# A two-helix minibinder for a Bacillaceae aldolase

The binder covered a patch of strands and loops on 4-hydroxy-4-methyl-2-oxoglutarate aldolase from Bacillaceae, where aromatic side chains lay among acidic, basic and small polar ones. Both helices of the 78-residue minibinder reached this surface. All structures were generated by a model, and the effects on binding were predicted from them rather than measured.

Target sequence: MSFHTSQLCDQNDGQIVVAESSLLQYYGNKKAFSGRVVTVKVYEDYGLVKKVIETAEEGSVIVIHGSGSRRSALIGAELAQLSIEKKVSGLIIYGCIRDSEMIKQLDIGVMAIGTIPVLSSCEGSGETDIAFHFASVDWKPGQYVYVDQDGVVVSDEDLLQ

Starting binder sequence: SEALRKHVEAEVKMLSKQAKHVQEDAQEVERSSRRAEESGSGGAKARFVQAVEDFARDSLQLPADIEEFVASVRKALQ

Folding the sequences together gives this model.
Amino acid sequence: MSFHTSQLCDQNDGQIVVAESSLLQYYGNKKAFSGRVVTVKVYEDYGLVKKVIETAEEGSVIVIHGSGSRRSALIGAELAQLSIEKKVSGLIIYGCIRDSEMIKQLDIGVMAIGTIPVLSSCEGSGETDIAFHFASVDWKPGQYVYVDQDGVVVSDEDLLQ
Amino acid sequence: SEALRKHVEAEVKMLSKQAKHVQEDAQEVERSSRRAEESGSGGAKARFVQAVEDFARDSLQLPADIEEFVASVRKALQ
Repeated sequence: MSFHTSQLCDQNDGQIVVAESSLLQYYGNKKAFSGRVVTVKVYEDYGLVKKVIETAEEGSVIVIHGSGSRRSALIGAELAQLSIEKKVSGLIIYGCIRDSEMIKQLDIGVMAIGTIPVLSSCEGSGETDIAFHFASVDWKPGQYVYVDQDGVVVSDEDLLQ
Repeated sequence: SEALRKHVEAEVKMLSKQAKHVQEDAQEVERSSRRAEESGSGGAKARFVQAVEDFARDSLQLPADIEEFVASVRKALQ
């Protein structure tokens, strides 16, 4: 279903939170995407991120809290390609990616705070299905997120139904 | 509670790693400051500025994550 975040804001006053998304940049080929929020929190370790991608519900948006680290990347071309195979709608990363030239050719939504060529560890530490905060949003599993070129909108309800 | 204990273990592990990296950032500020003074080059000065910005950013993020951890523990003990 198509949407515009500006119209969602106009039509759903009191049901939405607008993210402070200026810290986030668009990297995937898909500049508009939406889905049910799946959460994962890690620190410079991609192992649990990979597991979440492997098991996420189709159409999900995986919101990755990496504590804003710019020391290593949580997502590269391999995990972005896996996300497409698993029919993940997009990735929103409070952290960095690598392989940005390849990722911009991929039919998936990817937002992150920047790039770095160094890949993070793969020990599998972190937590899934927890609430956390970044970009002025209190992220919770099961919310719905809507992204386009104007920004990021989050709601506890499915606004396209 | 087992769920709380598991949560605490995961969060402390991540926070401890963050704290170690903040300390490493501080050391890099000191090193890059010395290199900028010794070299005087634009490249060395740019690296010094970047080190200061990295230290500042990571130093602000750590207490934010700690505050979230504290809130989660308080909620779990209600």

Each round made one or two replacements in the parent sequence, meaning the best design up to that point, and compared the result with it.

## The charged residues around target K41 and R71

Round 1 made E11Q in helix 1. The binder's E11 had formed a salt bridge with target K41, but also rested against the like-charged target E127. The model said that E11Q strengthened the interface. Q11 hydrogen-bonded to E127, and the binder's D65 took over the salt bridge with K41. The amide probably relieved a repulsion while the lysine kept an acidic partner. This variant became the parent sequence.

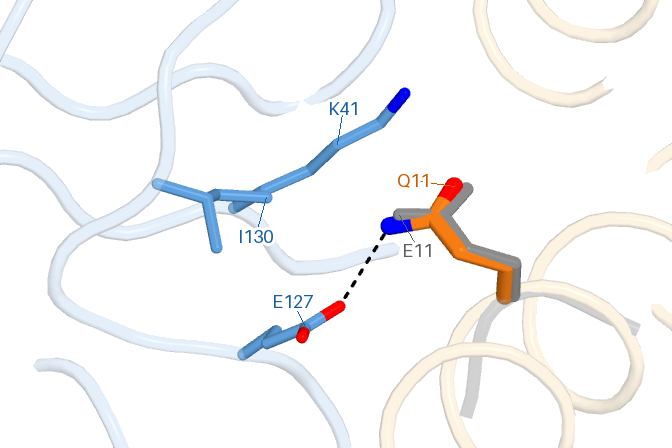
E11Q with target K41, E127 and I130, showing the old side chain in gray, the new one in orange and target residues in blue. Dashes in these pictures mark polar contacts in a single prediction; only those that persist from model to model count as bonds in the text.

Round 2 combined D25I in helix 1 with D65L in helix 2. The binder's D25 had paired with target R71, and D65 had paired with target K41 while hydrogen-bonding to target S67. Owing to these replacements, the predicted complex weakened greatly, and they were dropped. The model could not place the binder reliably. Hydrophobic side chains can supply neither salt bridge, a plausible cause, though the two effects were not separated.

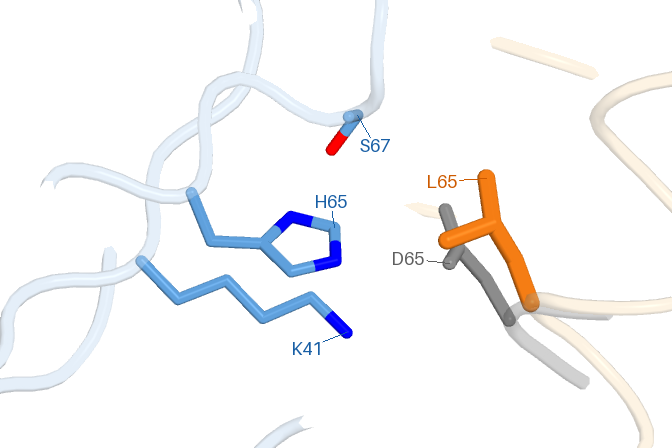
D65L with target K41, H65 and S67.

## Helix 2 and the contacts near target S67

Round 3 tried E53Q and F55L, at helix 2 positions that had no consistent contact with the target. The pair was annotated as probably a neutral change. Neither new side chain engaged the target, which fitted the outcome, and the parent sequence was retained.

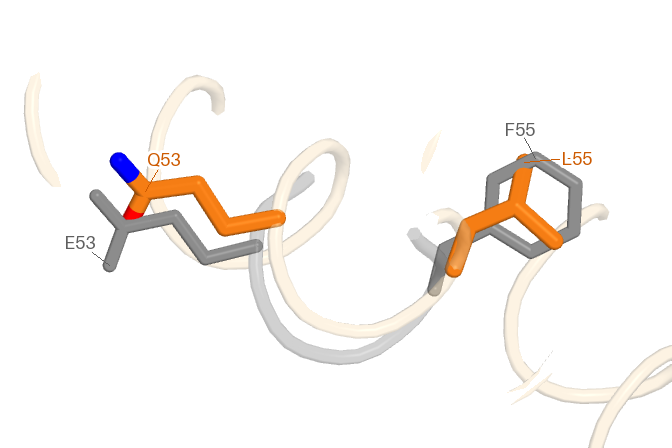
E53Q and F55L, with no target residue close enough to be drawn.

Round 4 made Q18K in helix 1, where the glutamine had lain against target Y43. Our calculations indicated that Q18K strongly disfavored complex formation, and it was discarded. K18 still touched Y43 and added a hydrogen bond to the backbone of target S67, but the binder's Q61 and D65 both lost their contacts with that serine. The long, charged side chain may have gained its bond at the expense of helix 2.

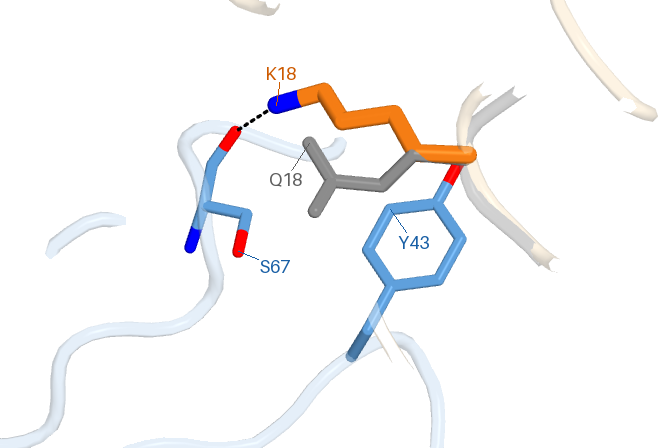
Q18K with target Y43 and S67.

Round 5 introduced E68R. The binder's E68 had leaned on target F132 and H133 and hydrogen-bonded to the H133 backbone. Predicted binding after E68R deteriorated sharply, so the glutamate stayed. No dependable bound arrangement emerged. Arginine cannot accept a hydrogen bond as a carboxylate does, and its positive charge may also have been unwelcome near target K41.

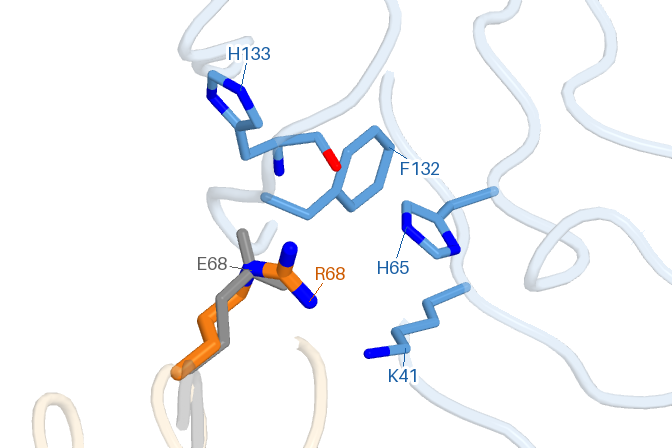
E68R, laid onto the earlier design's pose, with target K41, H65, F132 and H133.

Round 6 paired D58N with P63A in helix 2, where neither original residue had held a steady contact with the target. With both made, binding was predicted to be better. The new residues also stayed off the target, while the binder's R57 stopped packing against target R70 and its E68 against target H133. These contacts did not explain the gain. Removing a proline may have steadied the helix, but neither replacement was tested alone. Both entered the parent sequence.

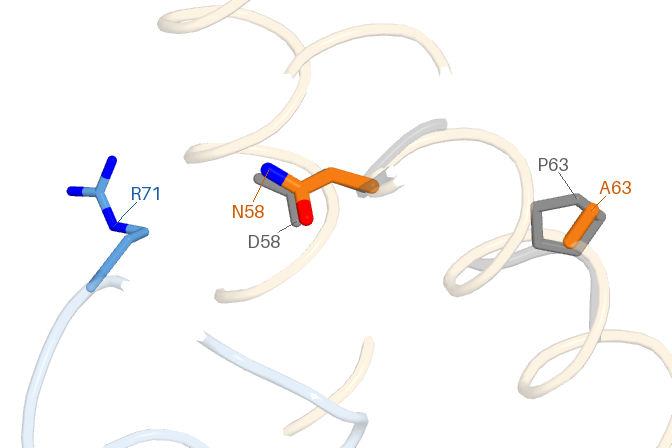
D58N and P63A with target R71.

## Helix 1 beside target Y43 and R71

Round 7 made K17E. The binder's K17 had rested on target Y43 and hydrogen-bonded to the backbone of target E44. According to the model, K17E left the interface about as strong as before. E17 kept the tyrosine contact without the hydrogen bond, and the binder's E68 again touched target H133. Contact with the ring through the side chain's methylene groups seemed to matter more than charge. The replacement was not kept.

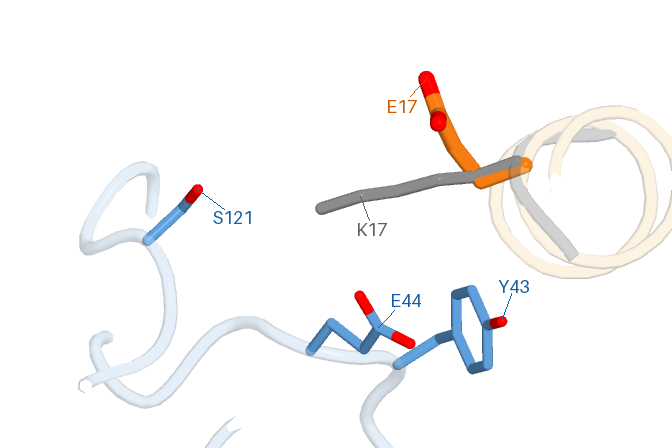
K17E with target Y43, E44 and S121.

Round 8 tried E24Y, at a binder glutamate that had formed a salt bridge with target R71. With this replacement, the computed complex stayed about as stable as before. Y24 found no lasting partner, suggesting that the bridge had contributed little, as is common for exposed ion pairs. The parent sequence kept E24.

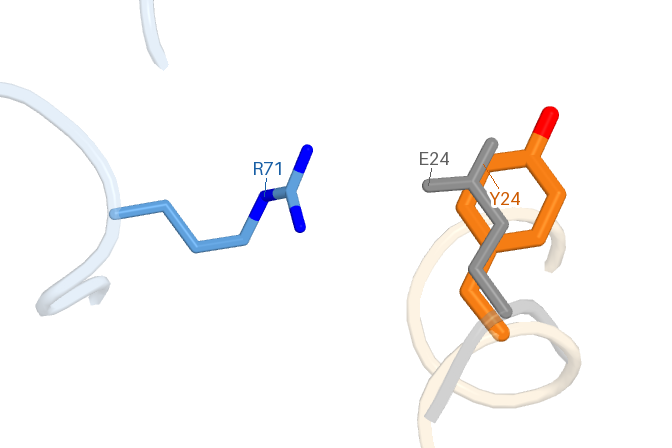
E24Y with target R71.

Round 9 made D25E, lengthening a binder side chain that only grazed target R71 in the current parent sequence. The prediction marked D25E as probably neutral. E25 made no persistent contact, although the binder's E68 regained its packing on target H133. There had apparently been little to lose at position 25, and the aspartate was retained.

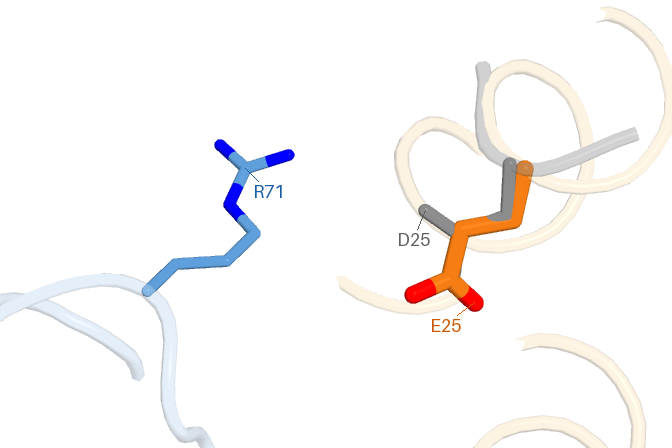
D25E with target R71.

## Helix 2 against the target strands, with partner positions in helix 1

Round 10 combined D25R and E68L. The binder's D25 had brushed target R71, while E68 had touched target F132 and hydrogen-bonded to the backbone of target H133. Our calculations indicated that the pair disfavored complex formation, and it was set aside. R25 still only skimmed R71. L68 kept the F132 contact but lost the hydrogen bond, and the binder's A10 stopped packing on target E127. The missing bond would fit round 5, but placing one arginine near another could also have contributed.

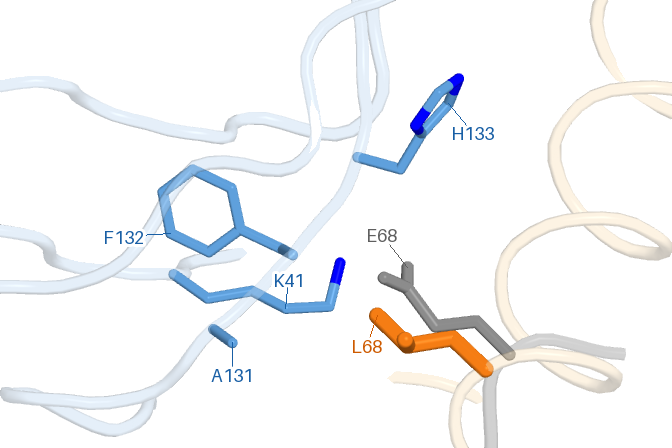
E68L with target K41, A131, F132 and H133.

Round 11 made A3E and A76G near the two ends of the binder, where neither alanine had regularly met the target. Predicted binding after these replacements remained comparable. Both positions stayed clear of the target, probably explaining their tolerance, and the binder's E68 picked up contact with target H133. Neither was carried forward.

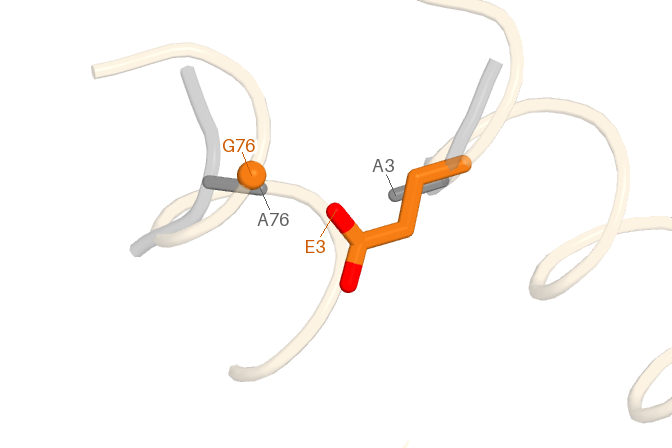
A3E and A76G, with no target residue close enough to be drawn.

Round 12 revisited K17E together with D65S. The binder's K17 had contacted target Y43 and the E44 backbone, and D65 had hydrogen-bonded to target S67. With both made, binding was expected to be far poorer, and the pair was rejected. E17 stayed on Y43, but S65 hardly reached S67. The binder's Q61 lost its packing on target S67 and Y94, and its E24 lost the bridge to target R71. New hydrogen bonds from binder Q11 to target K41 and binder E68 to target H65 did not compensate. Because K17E alone had been neutral in the same parent sequence, D65S was the likelier cause, perhaps because serine was too short and uncharged to hold helix 2 in place.

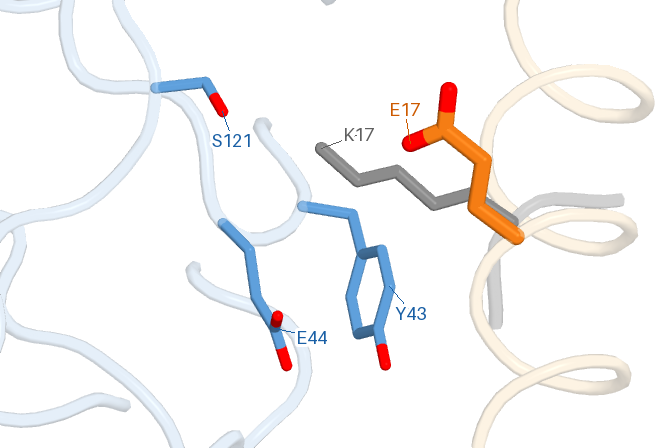
K17E with target Y43, E44 and S121.

## Along the length of helix 1

Round 13 made E30L, at a binder position without a stable target contact. The model said that E30L strengthened the interface. L30 did not engage the target either. The binder's H21 now hydrogen-bonded to target R71 through its backbone instead of its side chain, and A10 eased away from target E127. These shifts offered no clear explanation, though leucine may have helped indirectly by favoring the helical fold. The variant became the parent sequence.

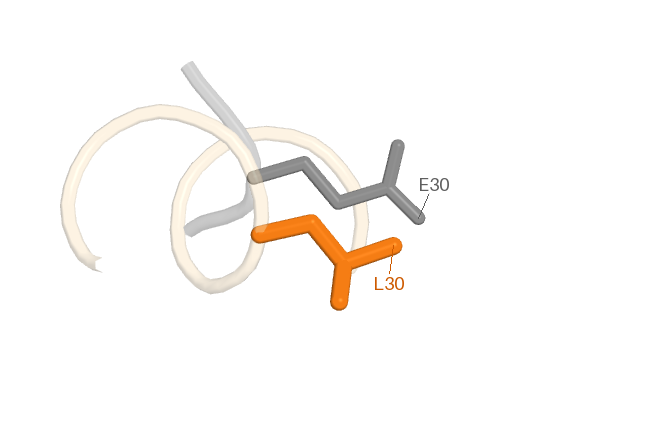
E30L, with no target residue close enough to be drawn.

Round 14 tried K17Q, where the binder's lysine now simply lay against target Y43. After K17Q, the modelled complex held about as well as before, and the lysine was kept. Q17 preserved the tyrosine contact. The binder's H21 returned to a side-chain bond with target R71, and D25 lost the salt bridge it had made with R71 in this parent sequence. As in round 7, a fairly long side chain seemed sufficient at position 17, whatever its charge.

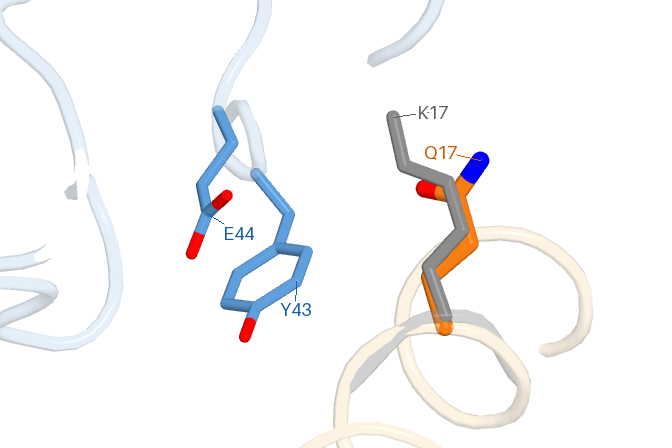
K17Q with target Y43 and E44.

Round 15 made M14L. The binder's methionine had nestled among target K41, V42, Y43 and G126. M14L was annotated as probably a neutral change. L14 retained those neighbors and reached target S125, while the binder's A10 settled back onto target E127. A similarly sized hydrophobic residue apparently filled the space equally well. The parent sequence kept M14.

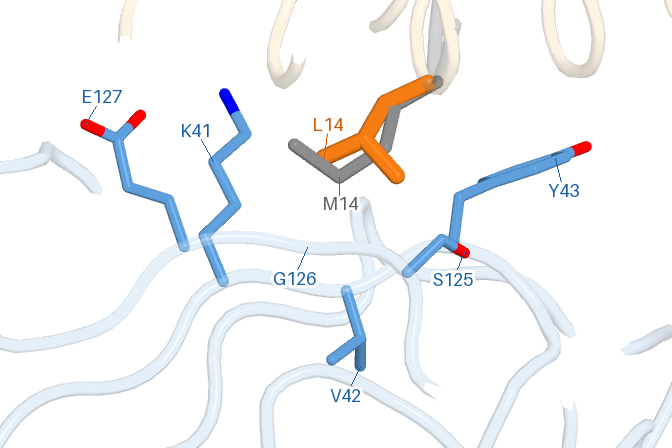
M14L with target K41, V42, Y43, S125, G126 and E127.

## The target's Y94 and the loops around it and beyond

Round 16 introduced Q61W in helix 2. The binder's Q61 had fitted against target S67 and Y94 and hydrogen-bonded to the tyrosine. Our calculations indicated that Q61W strongly disfavored complex formation, and it was dropped. W61 still hydrogen-bonded to Y94, but packed on target G68 in place of its former partners. The indole was probably too bulky for the glutamine's niche. Contacts with target R71 shifted as in the neutral round 14, so they were unlikely to account for the loss.

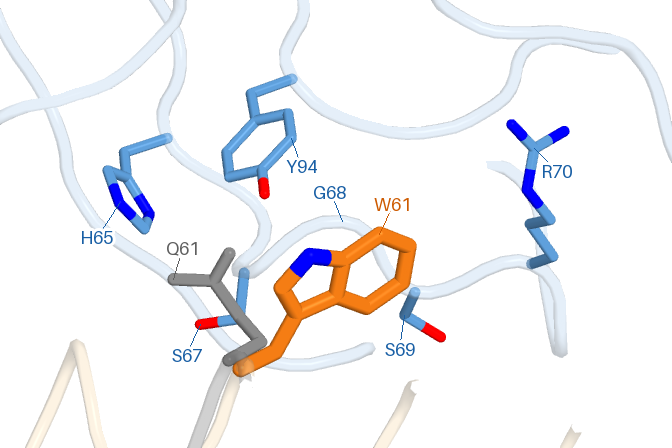
Q61W with target H65, S67, G68, S69, R70 and Y94.

Round 17 made K13F in helix 1, where the lysine had touched target S125. Computed binding after K13F remained comparable. F13 touched the same serine, and the contacts with target R71 again shifted as in round 14. A small polar residue presumably offered the ring little hydrophobic surface to cover. The replacement was not adopted.

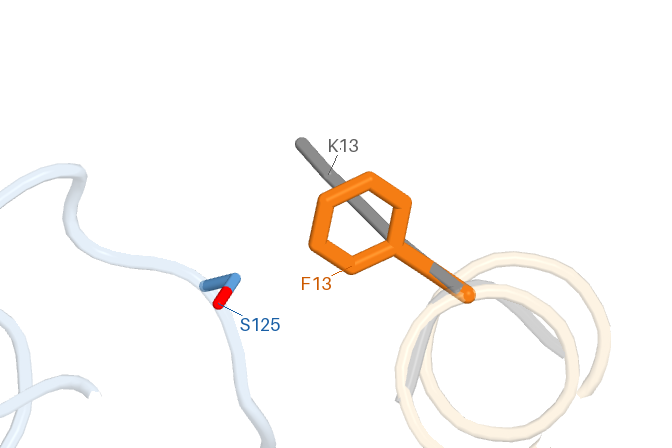
K13F with target S125.

Round 18 combined Q18N and H21Y. The binder's Q18 had rested on target Y43. Its H21 had packed against target Y43 and R71, hydrogen-bonding to the former and, through its backbone, to the latter. With both replacements, binding was predicted to be poorer, and neither was kept. N18 touched and hydrogen-bonded to Y43, while Y21 packed on target Y43, E44 and R71 without the histidine's hydrogen bonds. The binder's K17 gained contacts with E44, and its A10 with target E127. The lost bonds may have outweighed the added packing, but the shorter residue at 18 could equally have been responsible.

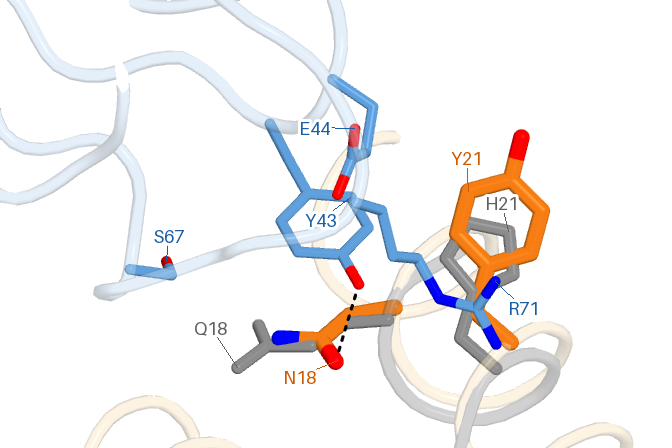
H21Y and Q18N with target Y43, E44, S67 and R71.

## The two helices on either side of target K41

Round 19 paired A10D with D65K. The binder's A10 had lightly touched target G126 and E127, and D65 had formed a salt bridge with target K41 and a hydrogen bond with target S67. The model said that the pair greatly weakened the interface, and it was discarded. The binder had no convincing placement. Each replacement would have put like charges together, D10 beside E127 and K65 beside K41, so either or both could have been the cause.

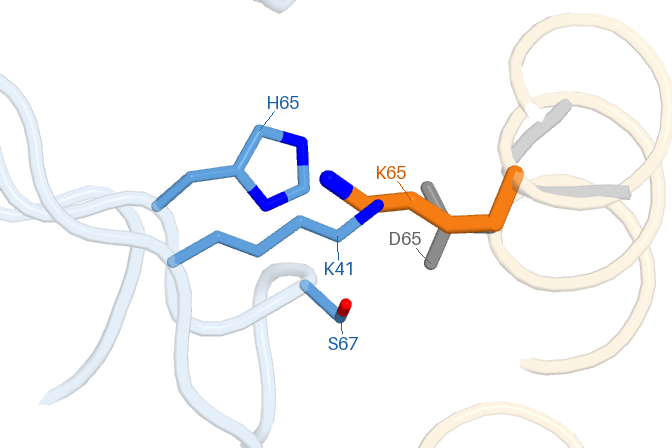
D65K, laid onto the earlier design's pose, with target K41, H65 and S67.

## What the target wants from a binder

The best design overall came from round 13 and carried E11Q, E30L, D58N and P63A. It was predicted to bind far better than the starting design, and its interface was modelled with confidence.

Final binder sequence: SEALRKHVEAQVKMLSKQAKHVQEDAQEVLRSSRRAEESGSGGAKARFVQAVEDFARNSLQLAADIEEFVASVRKALQ

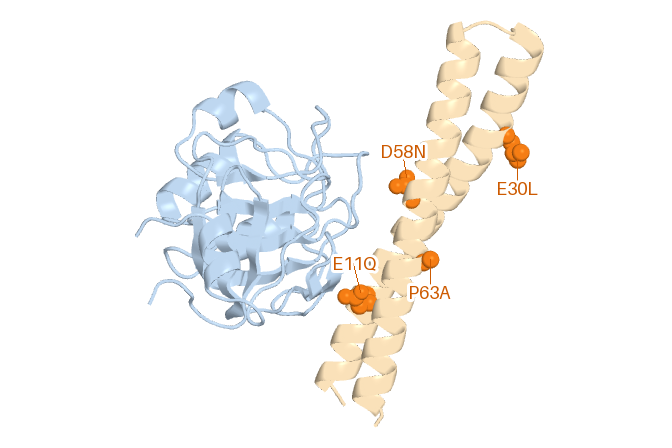
The whole final complex, with the target in pale blue, the binder in pale orange and side chains that differ from the start as orange spheres.

On helix 1, the predictions favored a neutral hydrogen-bonding residue at 11, which joined binder H7 in engaging target E127. Methionine or leucine suited position 14, against target K41, V42 and Y43. The designs that fared best kept binder Q18 and H21 around Y43, with H21 also reaching target R71. Positions 13, 17 and 24 were tolerant, and position 25 accepted either acid.

On helix 2, the predictions favored glutamine at 61 for target S67 and Y94, aspartate at 65 for target K41 and S67, and glutamate at 68 for the backbone of target H133. Every variant that replaced one of these fared worse, although D65 was never changed alone. Replacements away from the target also brought predicted gains, possibly by stabilizing the helices.

The predictions argued against lysine at 18, a bulky ring at 61, arginine at 68 and giving up the acid at 65. More generally, they favored preserving the polar contacts around target S67 and keeping like charges away from target K41 and E127.